The binder covered a surface of a bacterial cyclophilin TM1367-like domain-containing protein where strands rich in aromatic residues meet a short helical segment and several loops. The binder was an antibody Fv.

Target: MERKIVLKTGRHTIDVILKEAPLAKKIYNALPFESKAHIWGKEIYFEIPVSAGIEHPVNEVEKRDIAYWPEGRYLRLFFGSTPISKGENPIPASEVEVIGKVTSNYNEFEKVGPGDKITEETHLDAETDGQER

Starting Fv: VH: EVQLVESGGGVVQPGGSLRLSCAASGFTFSSKNMHWVRQAPGKGLEWVSVILYNGAYTYYADSVKGRFSISRDDSKNSLYLQMNSLRTEDTALYYCAKLNLIPPPPPSLNDDGKEVWGQGTTVTVSS VL: QSVLTQPPSASGTPGQRVTISCSGSSSNIRIDDVNWYQQLPGTAPKLLIYSNDERPSGVPDRFSGSKSGTSASLAISGLQSEDEADYYCAAAAIGDPFVFGGGTKLTVL

Predicted complex (target, then binder):
């Protein structure tokens, strides 16, 4: 089963496909959330109410990765260089676990500003919310 | 109690070298990115260098790049700054610090997100 | 010269509201959160504001931060004599992962 989530911010939506991993499953099963966006170079990050350890730590990530950082309880979306990158690829400055990939056009989300509200929902919840409300 | 204690400062002539040390206690040093920050007499703060957890990456301000080398020994909970080819403009109070802009802190700034600063060690470069 | 520009000085009288600006660019303040530091004479700097507008435990709520575009601002309401200090903004910049502003000396008259 392919787990899809939707991140909504202002008028933008970001589609994500989650990996088949215990951490990604735990996050999926706890949705939905509301979060406040933060910016760090070409990274959007926000706290989620899920506390978990990581099993597959990495020091490097790729553009389009969404990863979890346990110390901050952050989901972190990488679109390009962070302030510590030496080129165009992201460097996260901490160990993270990659839990999925962004599948929508991430270039449109460079305009996500600090403090913007983000809602994180399953793809099914997002469809139901539109119909029930 | 969380502490950072700097040592190794002193007086040196231009072109000389010094090695600063910083002893850390009260937190898990090996998992933290560690910084040097300096302040020349009567001047503002200047960030100098950071070394990431595990020692994988180091970064330097342009003013010291190529002359200073940051290192860590996690088995001794110690941070170091090797300063070579010293110039008079390197005269400053040097702080060891655990700072929270790299990576950005948790929103609630829990215990691990708090900053820690040492008292500083003085380096004077003069003829 | 820092890439983060602050006024070199600011002043106010007790009870007033004072703001301190931090002007940056698309390569720093736009892409990173801003911290503010207070440095009392003869002491190490103290984190005053983090993540643009969050206060650490123990910082009075009369200190507030904000960020808009390429600029950040520290506001001090209800100014008190003990607020007389140097204030620094800080952020990441492309090529320098941590940069302090030039600092602002606040005088309470």
């Amino acid at each position: 089963m392919e787990r899809k989530i939707v991140l909504k911010t202002g008028r933008h939506t970001i589609d994500v496909i989650l990996k088949e991993a215990p951490l990604a499953k735990k996050i999926y099963n706890a949705l939905p959330f509301e979060s406040k966006a933060h910016i760090w170079g070409k990274e959007i990050y926000f706290e989620i109410p899920v506390s978990a350890g990581i099993e597959h730590p990495v020091n490097e990530v790729e553009k389009r990765d969404i990863a979890y950082w346990p110390e901050g309880r952050y989901l972190r979306l990488f679109f390009g260089s962070t302030p510590i990158s030496k080129g165009e690829n992201p460097i996260p400055a901490s160990e993270v676990e990659v839990i999925g990939k962004v599948t929508s056009n991430y270039n449109e989300f460079e305009k996500v500003g600090p403090g913007d509200k983000i809602t994180e929902e399953t793809h099914l919840d997002a469809e139901t919310d539109g119909q029930e409300r | 109690e969380v502490q950072l204690v700097e040592s190794g400062g002193g007086v040196v002539q231009p072109g000389g070298s010094l090695r600063l040390s910083c002893a850390a206690s009260g937190f898990t040093f090996s998992s933290k990115n560690m910084h040097w920050v300096r302040q020349a007499p009567g001047k503002g703060l200047e960030w100098v260098s950071v070394i990431l957890y595990n020692g994988a990456y180091t970064y330097y301000a342009d003013s010291v790049k190529g002359r200073f080398s940051i290192s860590r020994d996690d088995s001794k909970n110690s941070l170091y700054l090797q300063m070579n080819s010293l110039r008079t403009e390197d005269t400053a109070l040097y702080y060891c610090a655990k700072l929270n802009l790299i990576p950005p802190p948790p929103p609630s700034l829990n215990d691990d997100g708090k900053e820690v600063w040492g008292q500083g060690t003085t380096v004077t470069v003069s003829s | 010269q820092s890439v983060l520009t602050q006024p070199p000085s600011a002043s106010g009288t007790p009870g007033q509201r004072v703001t301190i600006s931090c002007s940056g660019s698309s390569s720093n303040i736009r892409i990173d959160d801003v911290n503010w530091y207070q440095q009392l004479p003869g002491t190490a700097p103290k984190l005053l504001i983090y993540s643009n507008d969050e206060r650490p435990s123990g910082v009075p709520d009369r200190f507030s931060g904000s960020k808009s575009g390429t600029s950040a601002s520290l506001a001090i309401s209800g100014l008190q004599s003990e607020d007389e200090a140097d204030y620094y903004c800080a952020a990441a910049a492309i090529g320098d992962p941590f940069v302090f502003g030039g600092g602002t000396k606040l005088t309470v008259l």

Numbering is sequential along each chain; antibody residues carry VH or VL, and unprefixed residues belong to the target. All structures were computed, and changes in binding reflect how a prediction model scored each interface, with nothing measured.

Initially, CDR-H3 lay across Trp40, Tyr45 and Trp69, while CDR-H2 covered the loop running from Ile84 to Glu95. The light chain met the stretch from Lys36 to Gly41, along with Pro83 and Ile84. Each design was compared with the parent sequence, the best so far, and its substitutions were kept only if it scored better.

## Design 1: VL 33 and 97

VL D33L + P97I replaced an aspartate hydrogen-bonded to His38 and Tyr45 and a proline resting against Ile84. The predicted effect was negative. VL Ile97 still met Ile84, but VL Leu33 found no stable partner, the pose shifted, and the salt bridge from VL Asp53 to Lys36 disappeared. Leucine's side chain cannot hydrogen-bond, which may have loosened this edge.

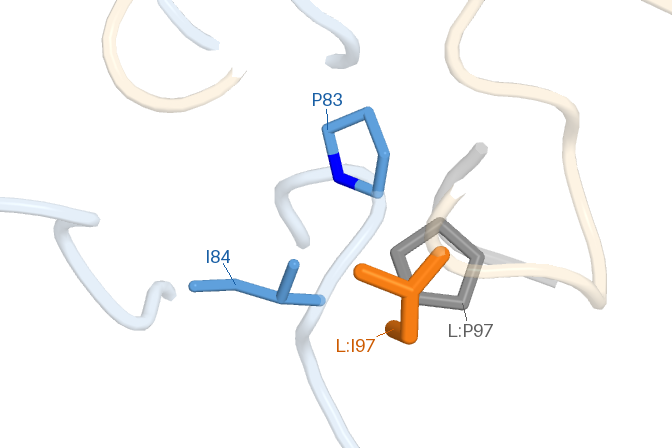
VL P97I near Pro83 and Ile84, with the old side chain gray, the new one orange and target residues blue. These views use one predicted model apiece and draw its polar contacts as dashes; the text follows the consensus of the predictions, so the two can differ.

## Design 2: VH 103 and VL 33

In VH P103N + VL D33S, the proline had lain against Trp69 and Ala93, and the aspartate had bonded to His38 and Tyr45. This design was far inferior by the score. The model could not place it reliably, so the cause is uncertain, though serine may have been too short to replace the carboxylate.

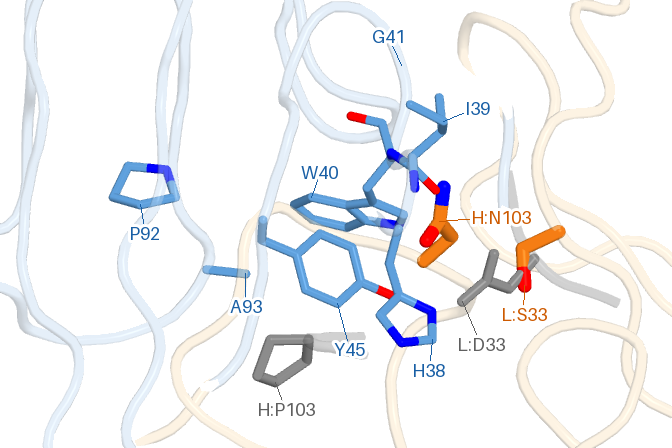
VH P103N + VL D33S laid onto the parent's pose, near His38, Trp40, Tyr45 and Ala93.

## Design 3: VH 112 and VL 33

VH D112K + VL D33F changed an aspartate that grazed Glu71 and the one bonded to His38 and Tyr45. The variant was predicted to bind more weakly. Neither new residue held a contact, and the Lys36 salt bridge and a backbone bond to Tyr74 were lost. Phenylalanine, like leucine, probably lacked the polarity this site favored.

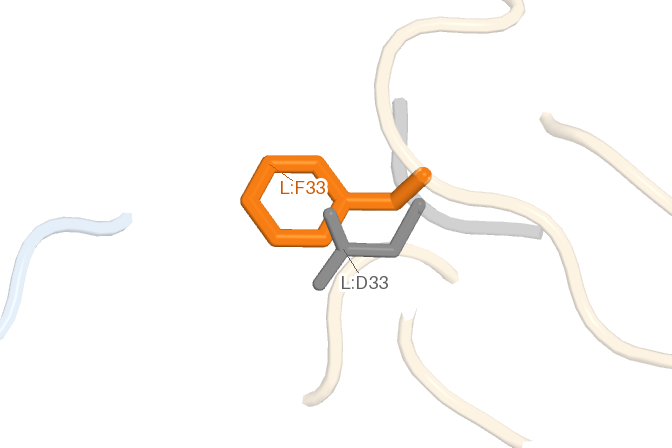
VL D33F, with the parent laid onto the new pose and no target residue close enough to draw.

## Design 4: VH 103 and VL 33

VH P103E + VL D33E put glutamate in place of both the proline on Trp69 and Ala93 and the aspartate bonded to His38 and Tyr45. The design was superior by the score and became the parent sequence. VH Glu103 lay against Trp40 and Tyr45 and formed a salt bridge with Arg76, though close to the like-charged Glu43. VL Glu33 kept the His38 bond, added one to the Ile39 backbone and packed against both residues. Its extra methylene plausibly gave useful reach, but either substitution could have driven the gain.

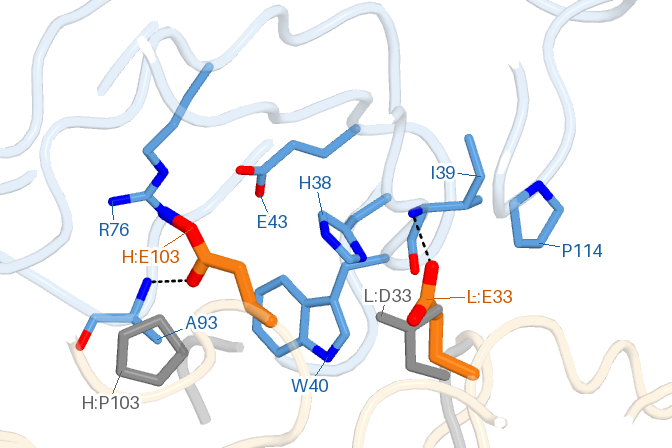
VH P103E + VL D33E near His38, Ile39, Glu43 and Arg76, with the parent laid onto the new pose.

## Design 5: VH 59 and 103

VH Y59S + E103P removed a tyrosine that touched Lys86 and Ile84, bonding to the latter's backbone, and exchanged the glutamate paired with Arg76 for the original proline. The predicted effect was positive, and both were carried forward. VH Ser59 made no lasting contact, while VH Pro103 stayed on Trp40 and Tyr45. VH Ile102 gained Ala93, and VH Pro106 gained Tyr74. Relief of repulsion from Glu43, or a stiffer loop, may have outweighed the lost contacts.

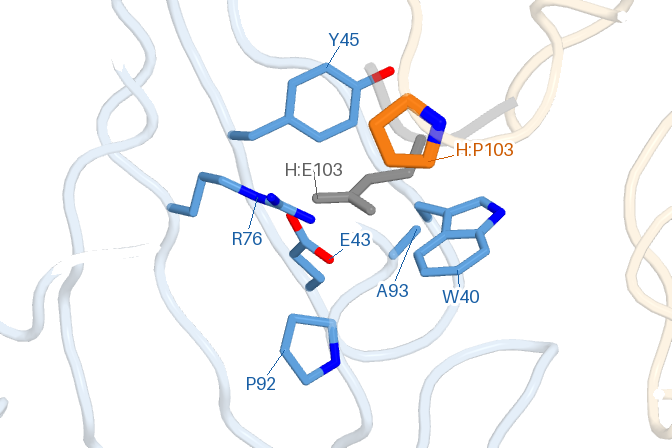
VH E103P near Trp40, Glu43, Tyr45 and Arg76.

## Design 6: VH 57 and 103

VH Y57F + P103I altered a tyrosine lying on Ile91 and the proline on Trp40 and Tyr45. Predicted binding was much weaker, and no trustworthy pose emerged. The missing hydroxyl or a branched side chain in CDR-H3 could have been responsible. Proline itself was not essential there, since glutamate had been accommodated.

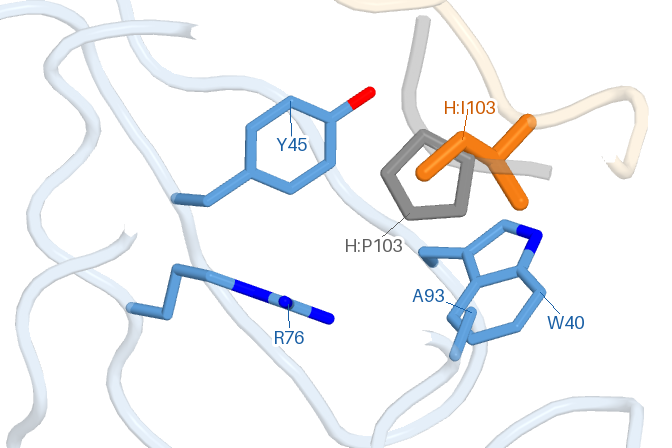
VH P103I near Trp40, Tyr45, Arg76 and Ala93.

## Design 7: VH 33 and 106

VH N33F + P106V replaced an asparagine bonded to the Ala93 backbone and a proline touching Glu47, Gly72 and Tyr74. The predicted effect was strongly negative. In a shifted pose, VH Phe33 only brushed Ala93, VH Val106 met Trp69, and VH Ile102 left Trp40 and Ala93. Losing the amide's hydrogen bond may have helped unseat the heavy chain.

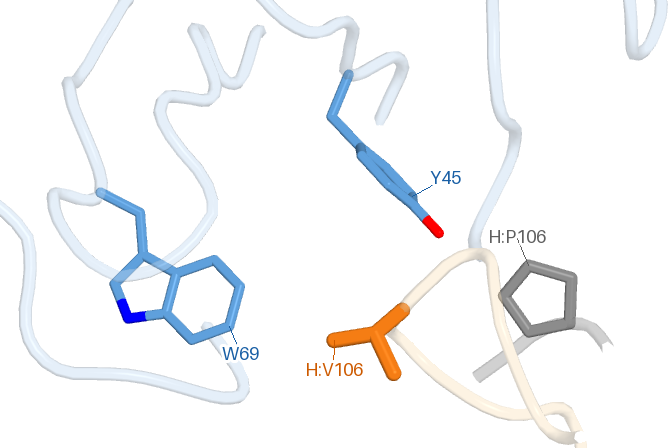
VH P106V near Tyr45 and Trp69, with the parent laid onto the new pose.

## Design 8: VH 52 and 105

Before VH L52I + P105E, the leucine sat against Ile84 and the proline lightly touched Trp69 and Tyr74. The variant was inferior by the score. VH Ile52 retained Ile84 and VH Glu105 packed against Trp69, but VH Tyr53 lost its bond to the Glu95 backbone and VL Pro97 left Ile84. A carboxylate near Glu71 may have been unfavorable, or the branched isoleucine may have disturbed CDR-H2.

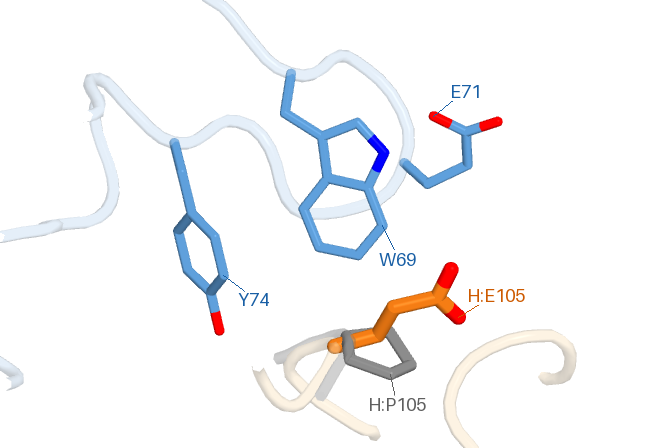
VH P105E near Trp69, Glu71 and Tyr74.

## Design 9: VL 33 and 53

VL E33R + D53T exchanged the glutamate bonded to His38 and Ile39 and the aspartate paired with Lys36. The design was predicted to bind far more weakly, and its placement was unreliable. Removing both acids and adding a positive charge probably suited this lysine- and histidine-bearing edge poorly.

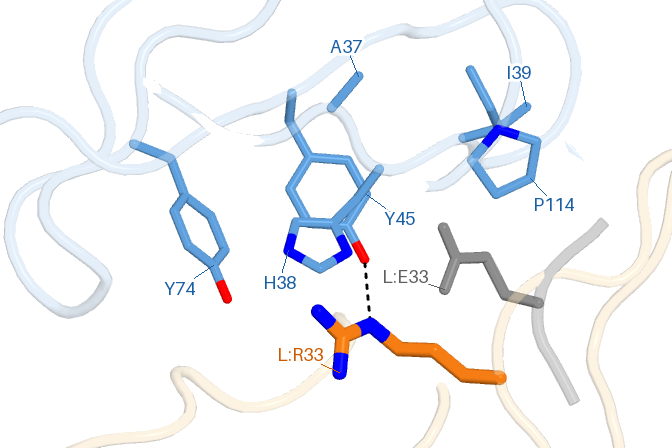
VL E33R near His38, Ile39, Tyr45 and Pro114.

## Design 10: VH 52 and VL 96

VH L52M + VL D96N changed the leucine on Ile84 and an aspartate at the fringe of Pro83. By the score, the result was markedly inferior. VH Met52 reached both Ile84 and Ala93, and VL Asn96 remained marginal. However, VH Ile102 lost Trp40 and Ala93, and VH Pro104 lost a backbone bond to Tyr74. Methionine may have crowded CDR-H3, although the local contacts do not explain so large a drop.

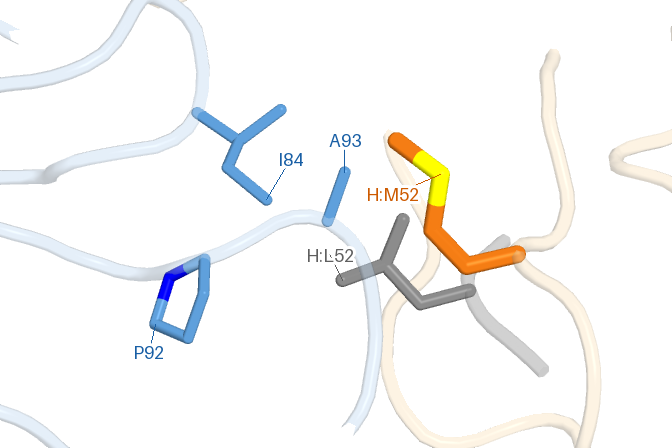
VH L52M near Ile84, Pro92 and Ala93.

## Design 11: VH 33 and 109

VH N33V + L109N replaced the asparagine bonded to Ala93 and a leucine lying against Gly72 and Arg73. A large negative effect was predicted. The Fv adopted a different pose in which neither new residue engaged the target consistently. Valine, like phenylalanine, could not supply the side-chain bond to Ala93, but the leucine's packing may also have mattered.

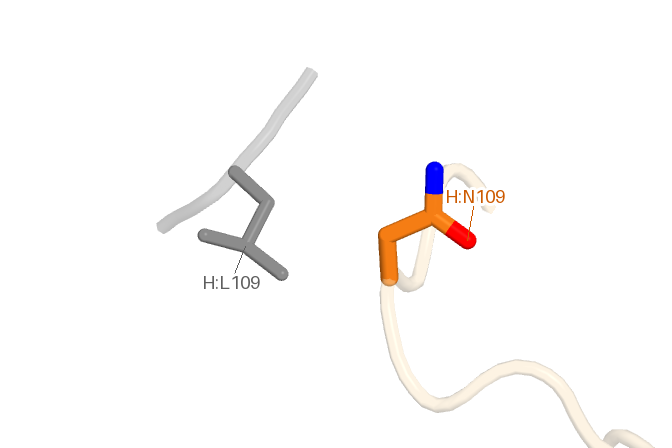
VH L109N, with the parent laid onto the new pose and no target residue within drawing range.

## Design 12: VH 105 and 107

VH P105S + P107E replaced two prolines, the first skimming Trp69 and Tyr74 and the second without a regular partner. This design was predicted to bind more tightly and became the parent sequence. VH Ser105 bonded to the Glu71 backbone through both its main chain and its side chain, while VH Glu107 remained unengaged. VH Leu101 gained Trp40 and Ala93, and VH Ile102 traded Ala93 for Tyr45, as VH Pro103 left Trp40 and Tyr45. Serine's hydroxyl and backbone NH, both absent from proline, plausibly helped reseat the loop, though its contribution was not isolated.

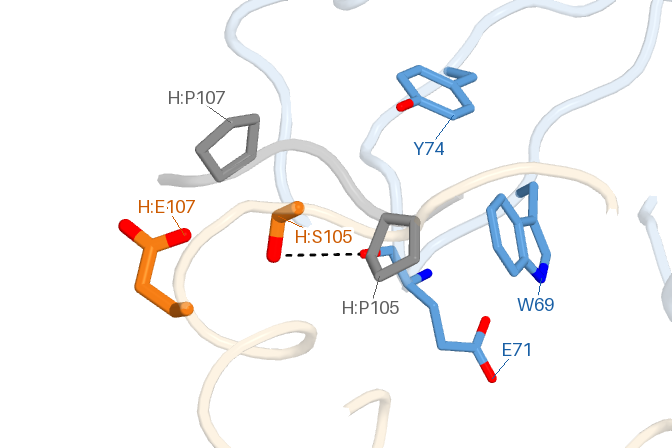
VH P105S + P107E near Trp69, Glu71 and Tyr74.

## Design 13: VH 102 and 114

VH I102L + K114S changed an isoleucine nestled among Trp40, Tyr45, Trp69 and Tyr74, and a lysine with no persistent contact. The predicted effect was sharply negative. Neither replacement held onto the target, and CDR-H2 lost its bonds to Glu60 and Lys86. The aromatic cluster may have required isoleucine's shape as well as its hydrophobicity, although the lysine could have supported the loop indirectly.

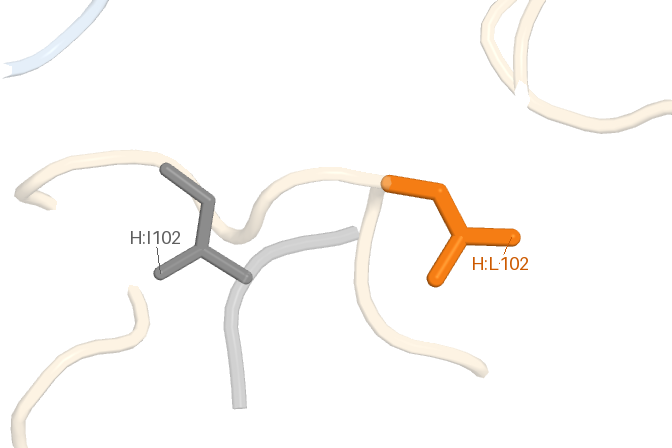
VH I102L, with the parent laid onto the new pose and no target residue near enough to show.

## Design 14: VH 57 and 102

VH Y57R + I102R put arginine in place of the tyrosine that bonded to Glu60 and touched Ile91, and of the isoleucine in the aromatic cluster. The design was far inferior by the score. VH Arg57 bonded to the Asn59 backbone and met Ile84 and Ile91, while VH Arg102 made only a backbone bond to Tyr45. The pose shifted, breaking bonds to Ala93 and Glu95. A long, charged side chain probably fitted the cluster badly.

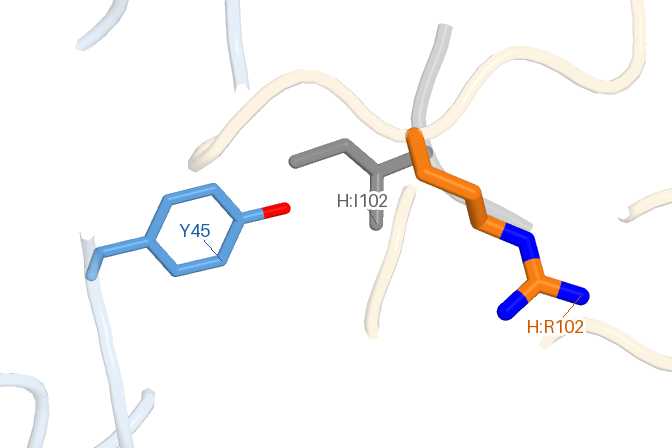
VH I102R beside Tyr45, with the parent laid onto the new pose.

## Design 15: VH 57 and VL 53

VH Y57L + VL D53N replaced the tyrosine on Glu60 and Ile91 and the aspartate paired with Lys36. Much weaker binding was predicted. The Fv docked differently, with VH Leu57 just grazing Ile84 and VL Asn53 disengaged. Removing polar anchors from both chains at once likely destabilized the pose.

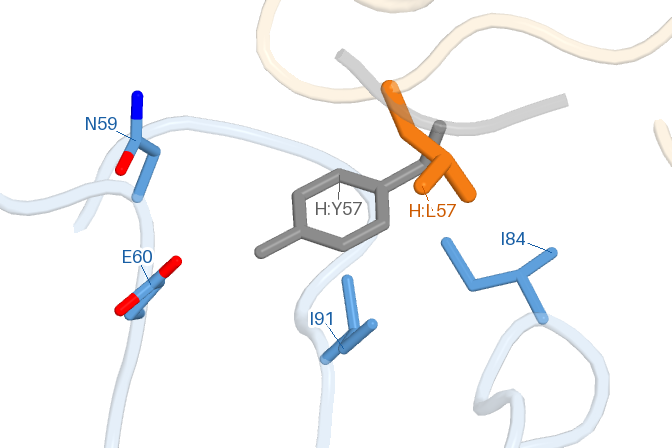
VH Y57L near Asn59, Glu60, Ile84 and Ile91.

## What the predictions favor

Design 12 was the best overall, carrying VH Y59S + P105S + P107E and VL D33E. It was far superior to the starting Fv by the score, and its interface was modelled with confidence.

Final Fv: VH: EVQLVESGGGVVQPGGSLRLSCAASGFTFSSKNMHWVRQAPGKGLEWVSVILYNGAYTSYADSVKGRFSISRDDSKNSLYLQMNSLRTEDTALYYCAKLNLIPPSPESLNDDGKEVWGQGTTVTVSS VL: QSVLTQPPSASGTPGQRVTISCSGSSSNIRIDEVNWYQQLPGTAPKLLIYSNDERPSGVPDRFSGSKSGTSASLAISGLQSEDEADYYCAAAAIGDPFVFGGGTKLTVL

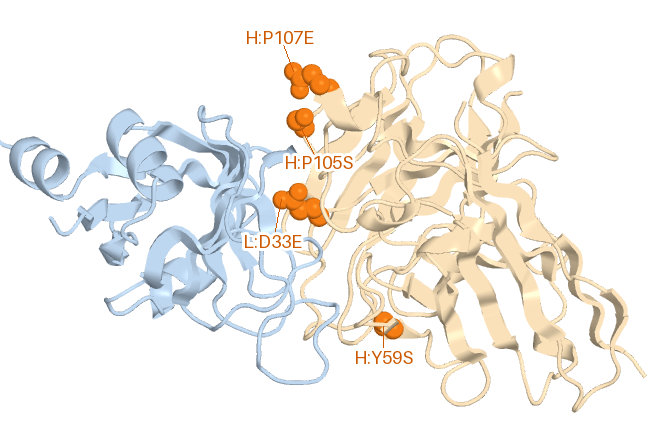
The final complex, with the target pale blue, the Fv pale orange and side chains that differ from the start as orange spheres.

Because substitutions came in pairs, preferences at single positions remain inferences. At the center, the predictions favored hydrophobic packing: VH Ile102 among Trp40, Tyr45, Trp69 and Tyr74, with VH Leu101 on Trp40 and Ala93. Nearby, they favored proline at VH 103 and a small hydrogen-bond donor at VH 105, facing the Glu71 backbone.

On the light-chain side, they favored acids, with VL Glu33 at His38 and Ile39, and VL Asp53 and VL Glu54 at Lys36. On the loop side, the best design kept VH Asn33 bonded to Ala93, VH Tyr53 along Ala93 to Glu95, and VH Tyr57 between Glu60 and Ile91. VH Leu52 and VL Pro97 covered Ile84, while the tyrosine at VH 59 was dispensable.

The predictions argued against non-acidic residues at VL 33 and 53, hydrophobic ones at VH 33, and replacing VH Tyr57. They also disfavored designs that swapped VH Leu52 or VH Ile102, even for a similar hydrophobic side chain.